The target is 6-carboxyhexanoate--CoA ligase from Aquificota, or possibly one domain of it.

Target sequence: MLLDRQIKELKKINQEIKKAGYNITPIIVGKFALTIYTQGMYPSNMISLLFPDIPLLEKVLKNLGFEKMGDFFVKEDIVVEVSKNFELITEGVFNQIEADGEIINVISLEDLLIDMMKQCVEGDETVCDLIKMLIKSYYSALDFHSIFRKAKDKRAVKKFREFQKSLYN

Starting nanobody, numbered sequentially along the chain: QVQLQESGGGLVQAGGSLRLSCKASGIISSFYMMTWYRQAPGKERELVALIAEDDKASTVDSVKGRFTISRDNVQNTVYLEMNNLKPEDTAVYYCNADRRFSIDAYWGQGTQVTVSS

Modelled complex:
């Protein structure tokens, strides 16, 4: 039940960040965001977080018993990555999701798909198939105009158009 | 699908050394992070070592200076060299791999390490 323990640790992190006076908690990005959107179907071994005050986030992690290992913080089998990839969040847009009575901040599905597409355009067909499945599952909620505006790689735009068209078959 | 298989465990006396291997059925250079975990009976599983995609390696403080993680991208194998072994290192050791995005969880079956005094 790694996911349940990951969410419990995330709640503790968010509580400590709020106690430090922040109104916004760290934003979940990367594969753990995929885990959240898929309700655990695609698990991740790590929680990847973006937060503007990196020294504060690292201090909070250390106070919660995590040990720093490069860009990773480890407590038993729980791994937290302190991400510096701030370009993953565009236009200040992210989602809020309720998990176990707590509001958590997660990268928008559009920005997550753009991040995943980097791997697909490099030839990872399994990630391409995963993107197709997510587009099909979230079709009515996706803002394709936003995706086409934000995706800067011409190969990514082409793939998104192809995947969008496949919904009509 | 990538499969991981650990080997190299066994019985060793305190102060001894072992080298664990984790052989992958696929190319490991595409993995974001590869890790060794251990679990003793009745205890929580714990991470002991990790190696990132840029080959930066780290270990937890309890094994620092004794354990070294490395990988060979030609052989698609991750290693854990364990020196100056102590009875408290007795556990089943698991290899794990993480990609930035994937549909699968990548865990080995584990290899037993037993350190006698």
């Amino acid at each position: 039940m790694l996911l349940d323990r990951q969410i419990k640790e995330l709640k503790k992190i968010n509580q400590e960040i709020k106690k430090a006076g922040y109104n916004i908690t760290p934003i979940i990005v990367g594969k753990f965001a995929l885990t959240i959107y898929t309700q655990g179907m695609y698990p991740s071994n790590m929680i990847s977080l973006l937060f503007p005050d990196i020294p504060l986030l690292e201090k909070v992690l250390k106070n919660l018993g995590f040990e720093k290992m490069g860009d990773f913080f480890v407590k038993e089998d729980i791994v937290v990555e302190v991400s510096k990839n701030f370009e993953l969040i565009t236009e200040g847009v992210f989602n809020q999701i309720e998990a176990d009575g707590e509001i958590i901040n997660v990268i928008s599905l559009e920005d997550l798909l753009i991040d995943m597409m980097k791997q697909c355009v490099e030839g990872d067909e399994t990630v391409c198939d995963l993107i197709k499945m997510l587009i099909k599952s979230y079709y009515s909620a996706l803002d394709f105009h936003s995706i086409f505006r934000k995706a800067k790689d011409k190969r990514a735009v082409k793939k998104f158009r192809e995947f969008q068209k496949s919904l009509y078959n | 699908q990538v499969q991981l298989q650990e080997s190299g465990g066994g019985l060793v006396q305190a102060g001894g050394s072992l080298r664990l291997s984790c052989k992958a059925s696929g190319i490991i250079s595409s993995f974001y992070m590869m890790t060794w975990y251990r679990q003793a009976p009745g205890k929580e599983r714990e991470l002991v070592a990790l190696i990132a995609e840029d080959d930066k390696a780290s270990t937890v403080d309890s094994v620092k200076g004794r354990f070294t993680i490395s990988r060979d991208n030609v052989q698609n194998t991750v290693y854990l060299e364990m020196n100056n072994l102590k009875p408290e290192d007795t556990a089943v050791y698991y290899c794990n791999a993480d990609r930035r995005f994937s549909i699968d969880a990548y865990w080995g079956q584990g290899t037993q390490v037993t350190v006698s005094s």

All structures and statements about binding here come from computation, not experiment.

## Variant 1: L50N

The CDR2 mutation L50N ranked worse than the starting design. Leu50 had packed against Met69 and Phe72 in the target's strands, whereas asparagine only grazed them. A polar amide was probably a poor match for these nonpolar side chains. A new backbone hydrogen bond between the binder's Arg45 and the target's Asp77 did not compensate.

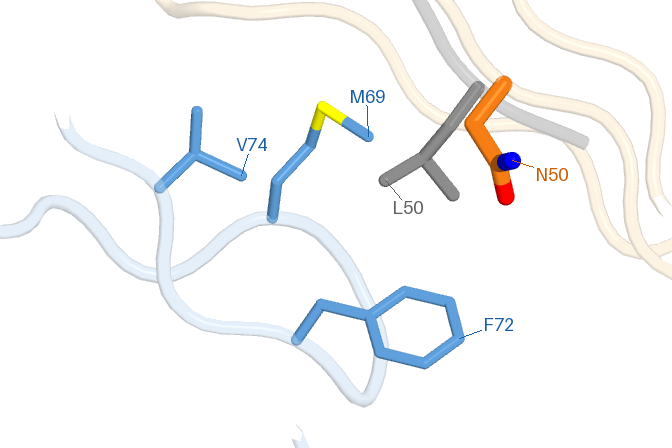
L50N beside target Met69, Phe72 and Val74, with the old side chain gray, the new one orange and target residues blue. Only one of the repeated predictions is pictured each time, with dashes for its possible hydrogen bonds; the discussion ignores those that don't recur across predictions.

## Variant 2: R100S

R100S, in CDR3, lowered predicted affinity. Arg100 had only brushed the target's Lys31, Asp115 and Gln119. Serine made a backbone hydrogen bond to Gln119, and the binder's Arg45 again gained one to target Asp77. These gains did not explain the decline, although removing a positive charge near Asp115 may have contributed.

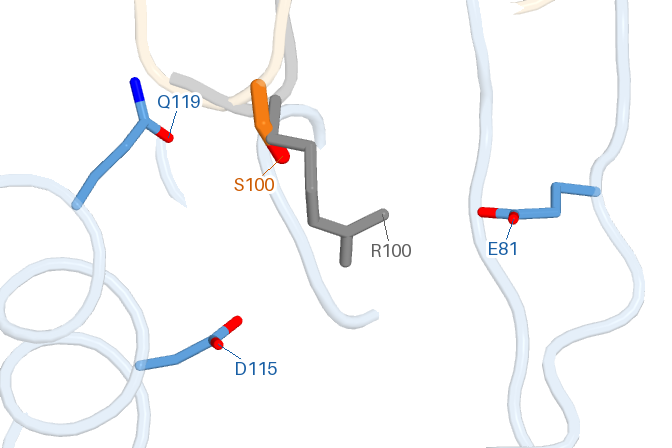
R100S with target Glu81, Asp115 and Gln119.

## Variant 3: L50I

L50I was predicted to be harmful. Isoleucine still packed on the target's Met69 and Phe72, while the salt bridge from binder Arg45 to target Asp77 disappeared. Since leucine and isoleucine differ in where they branch, the result suggested that shape mattered here as well as hydrophobicity.

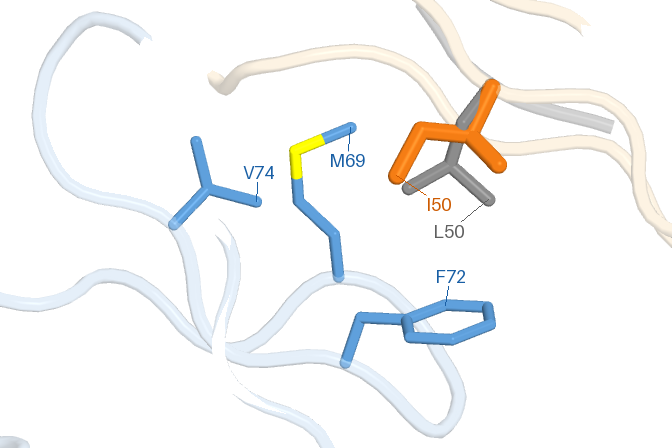
L50I with target Met69, Phe72 and Val74.

## Variant 4: F101Q

The CDR3 mutation F101Q left predicted affinity about the same. Phe101 had rested against the target's Gly30, Lys31, Leu112, Asp115, Met116 and Val127, with a backbone hydrogen bond to Gln119. Glutamine kept only a faint contact with Gln119, and the nanobody shifted its pose. Its Tyr37 and Leu47 picked up the target's Asn45, while its Tyr37 and Arg45 lost target Asp77 and its Leu47 lost target Met69. The tie therefore compared different arrangements and did not show that the ring was dispensable in the original one.

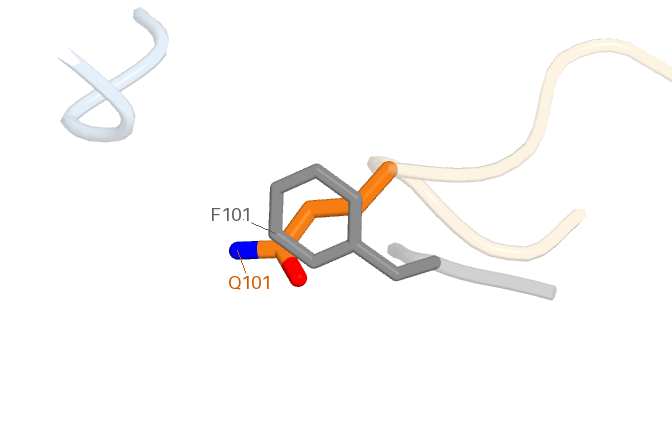
F101Q with the old binder laid onto the new pose and no target residue close enough to draw.

## Variant 5: A97Q

A97Q, also in CDR3, was predicted to be harmless. Alanine had scarcely reached the target's Asn45, and glutamine found no consistent partner. The salt bridge between binder Arg45 and target Asp77 was lost without evident cost, making it an unlikely explanation for the L50I result.

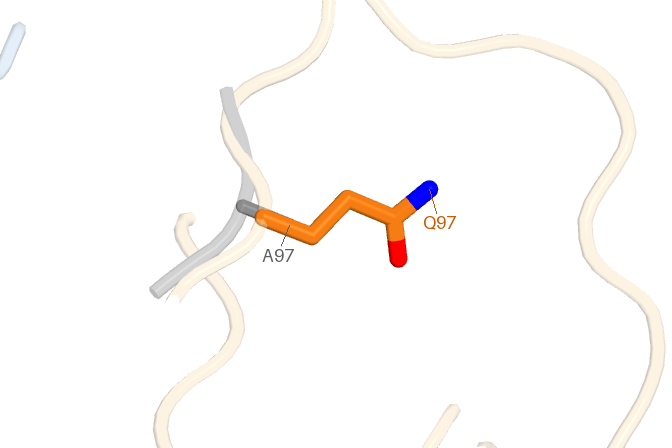
A97Q, with no target residue close enough to draw.

## Variant 6: A52P

A52P, in CDR2, was predicted to boost binding. Alanine had made only glancing contact with the target's Phe72, but proline packed against it. The binder's Val60 also gained contact with target Glu67. Proline's compact ring plausibly added nonpolar surface against the aromatic side chain, and may have stiffened the loop. This variant became the best design so far, and Pro52 was carried forward.

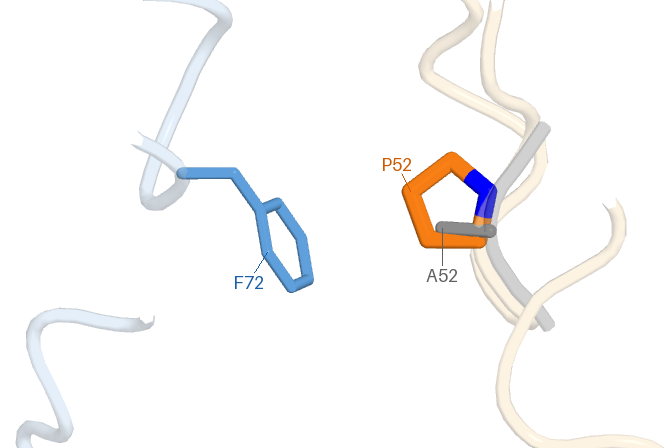
A52P with target Phe72.

## Variant 7: L50R

With L50R, predicted affinity fell sharply from that of the A52P design. Arginine still lay against the target's Met69 and Phe72, but the binder's Met33 lost its packing on Phe72. The longer side chain probably crowded the site and placed a charge in nonpolar surroundings.

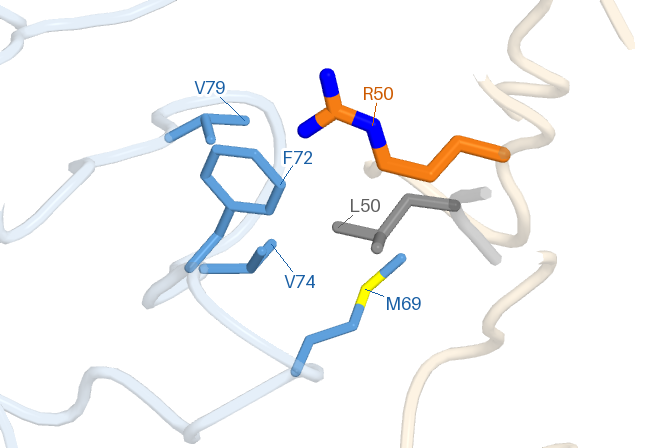
L50R with target Met69, Phe72, Val74 and Val79.

## Variant 8: L50K

L50K ranked far worse than the best design so far. Lysine kept leucine's contacts with the target's Met69 and Phe72, and the binder's Arg99 gained packing on target Gln119. The contacts alone did not explain the drop. As with arginine, the likely cost was a charge partly removed from water without an acidic partner.

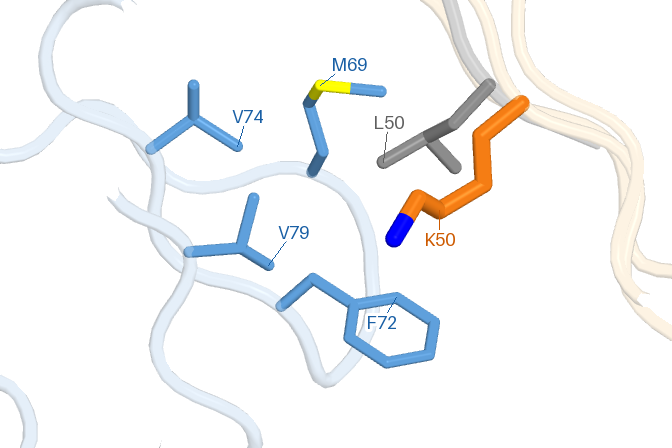
L50K with target Met69, Phe72, Val74 and Val79.

## Variant 9: L50W

L50W was predicted to diminish binding greatly. The complex could not be modelled with confidence, so no contacts could be assigned to tryptophan. Its bulky indole may not have fitted the space that leucine occupied against the target's Met69 and Phe72.

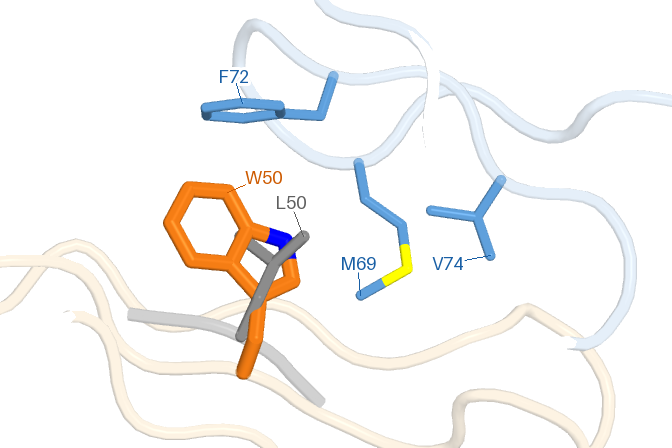
L50W with target Met69, Phe72 and Val74 in an uncertain pose.

## Variant 10: I103L

The CDR3 mutation I103L ranked about level with the best design so far. Isoleucine had packed on the target's Tyr42, and leucine also reached Thr126 and Leu130. Elsewhere, binder Tyr32 gained contact with target Phe72, while binder Val60 lost target Glu67. Touching more of the target brought no predicted benefit, and Ile103 was retained.

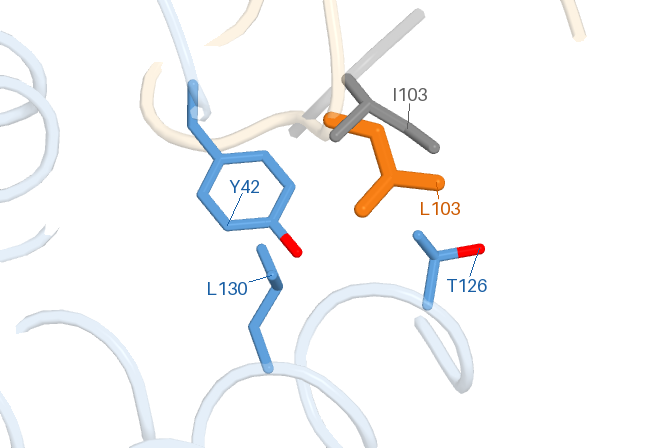
I103L with target Tyr42, Thr126 and Leu130.

## Variant 11: M33T

M33T, in CDR1, was predicted to be very harmful. Methionine had packed against the target's Met46 and Phe72, whereas threonine made no lasting contact. The shorter, more polar side chain probably left a gap beside these hydrophobic residues. New packing between binder Arg99 and target Gln119 did not offset the loss.

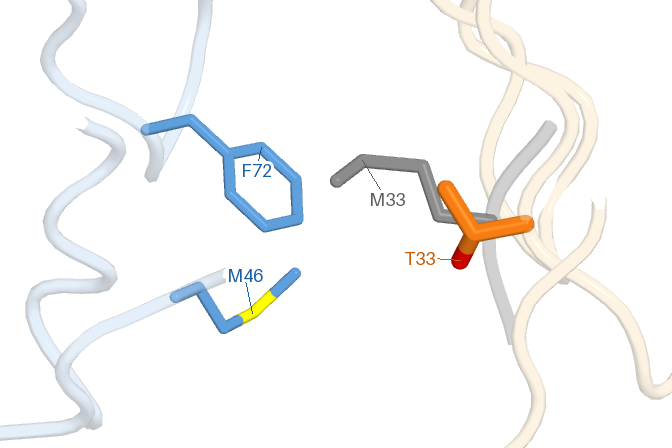
M33T with target Met46 and Phe72.

## Variant 12: P52F

P52F ranked far worse than the best design so far. Phenylalanine still packed on the target's Phe72, but the binder's Met33 no longer did. Farther away, binder Tyr37 lost target Asp77, and binder Leu47 lost its backbone hydrogen bond with target Glu76. The position seemed to reward a little more bulk than alanine, while a large ring disturbed the surrounding interface.

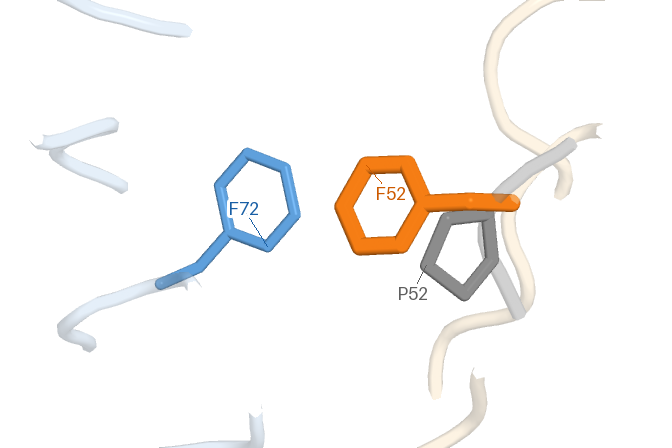
P52F with target Phe72.

## Variant 13: Y32K

Predicted affinity hardly moved with the CDR1 mutation Y32K. Tyrosine had packed on the target's Met46 and Glu81 and hydrogen-bonded to Glu81. Lysine kept the Met46 contact and formed a salt bridge with Glu81, apparently an even exchange. Unlike lysine at position 50, it had an acidic partner. Tyr32 stayed in the design.

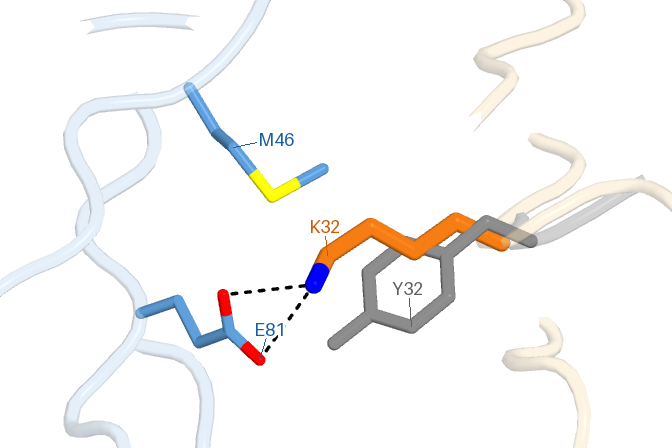
Y32K with target Met46 and Glu81.

## Variant 14: R99I

R99I, in CDR3, was predicted to be harmless. Arginine's salt bridge with the target's Asp124 vanished, and isoleucine only skimmed target Gln119. The charge pair evidently added little, perhaps because water competed for both partners. The mutation was not kept.

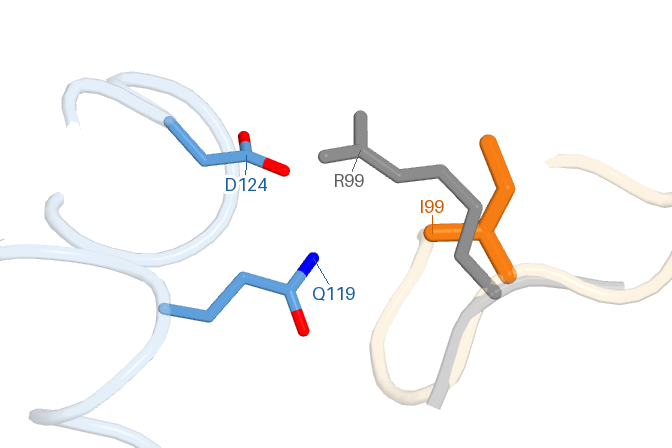
R99I with target Gln119 and Asp124.

## Variant 15: I103P

I103P raised predicted affinity above that of the best design so far. Proline preserved the packing on the target's Tyr42 and added Thr126. The binder's Arg99 gained a backbone hydrogen bond to target Gln119, while its Val60 lost contact with target Glu67. Leucine had also reached Thr126 without benefit, so the advantage more likely came from proline restraining CDR3 in a suitable conformation. Pro103 was retained.

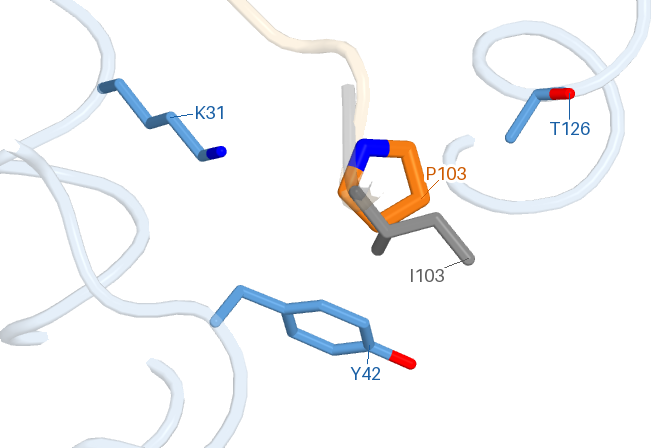
I103P with target Lys31, Tyr42 and Thr126.

## The final design

The best design overall carried A52P/I103P. It ranked far better than the starting nanobody, and its interface was predicted with confidence.

Final sequence: QVQLQESGGGLVQAGGSLRLSCKASGIISSFYMMTWYRQAPGKERELVALIPEDDKASTVDSVKGRFTISRDNVQNTVYLEMNNLKPEDTAVYYCNADRRFSPDAYWGQGTQVTVSS

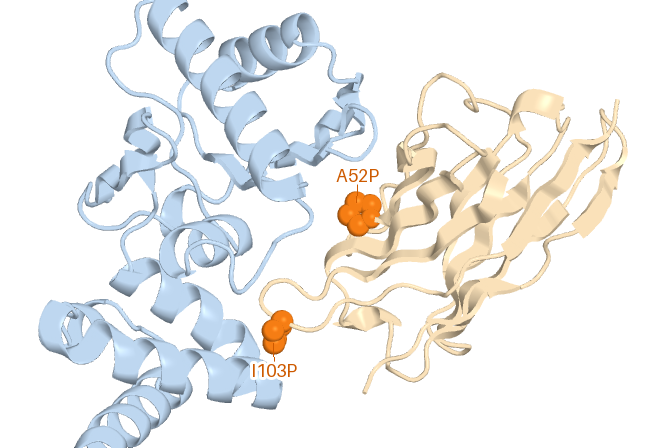
The final complex, with the target pale blue, the binder pale orange and the side chains that differ from the start as orange spheres.

The predictions favored a closely fitted nonpolar cluster around the target's Phe72 and Met69. On the binder, this meant a long, flexible methionine at position 33, leucine at 50 and a compact proline at 52. Position 50 was particularly selective, with the polar, charged, differently branched and bulky replacements all ranking worse. Framework Leu47, which was never varied, extended this surface onto target Val74 and made a backbone hydrogen bond with Glu76.

In CDR3, the predictions favored proline at 103 against the target's Tyr42 and Thr126, and arginine over serine at 100, which in the final design formed a salt bridge with target Asp115. Phe101 lay against the target's helices and appeared to help set the pose, although glutamine ranked similarly in a shifted one. Binder positions 32, 97 and 99 tolerated the substitutions tried.

The changes most strongly disfavored by the predictions all lay beside target Phe72: a positive charge at binder position 50, a large aromatic ring at 50 or 52, and a short polar side chain at 33.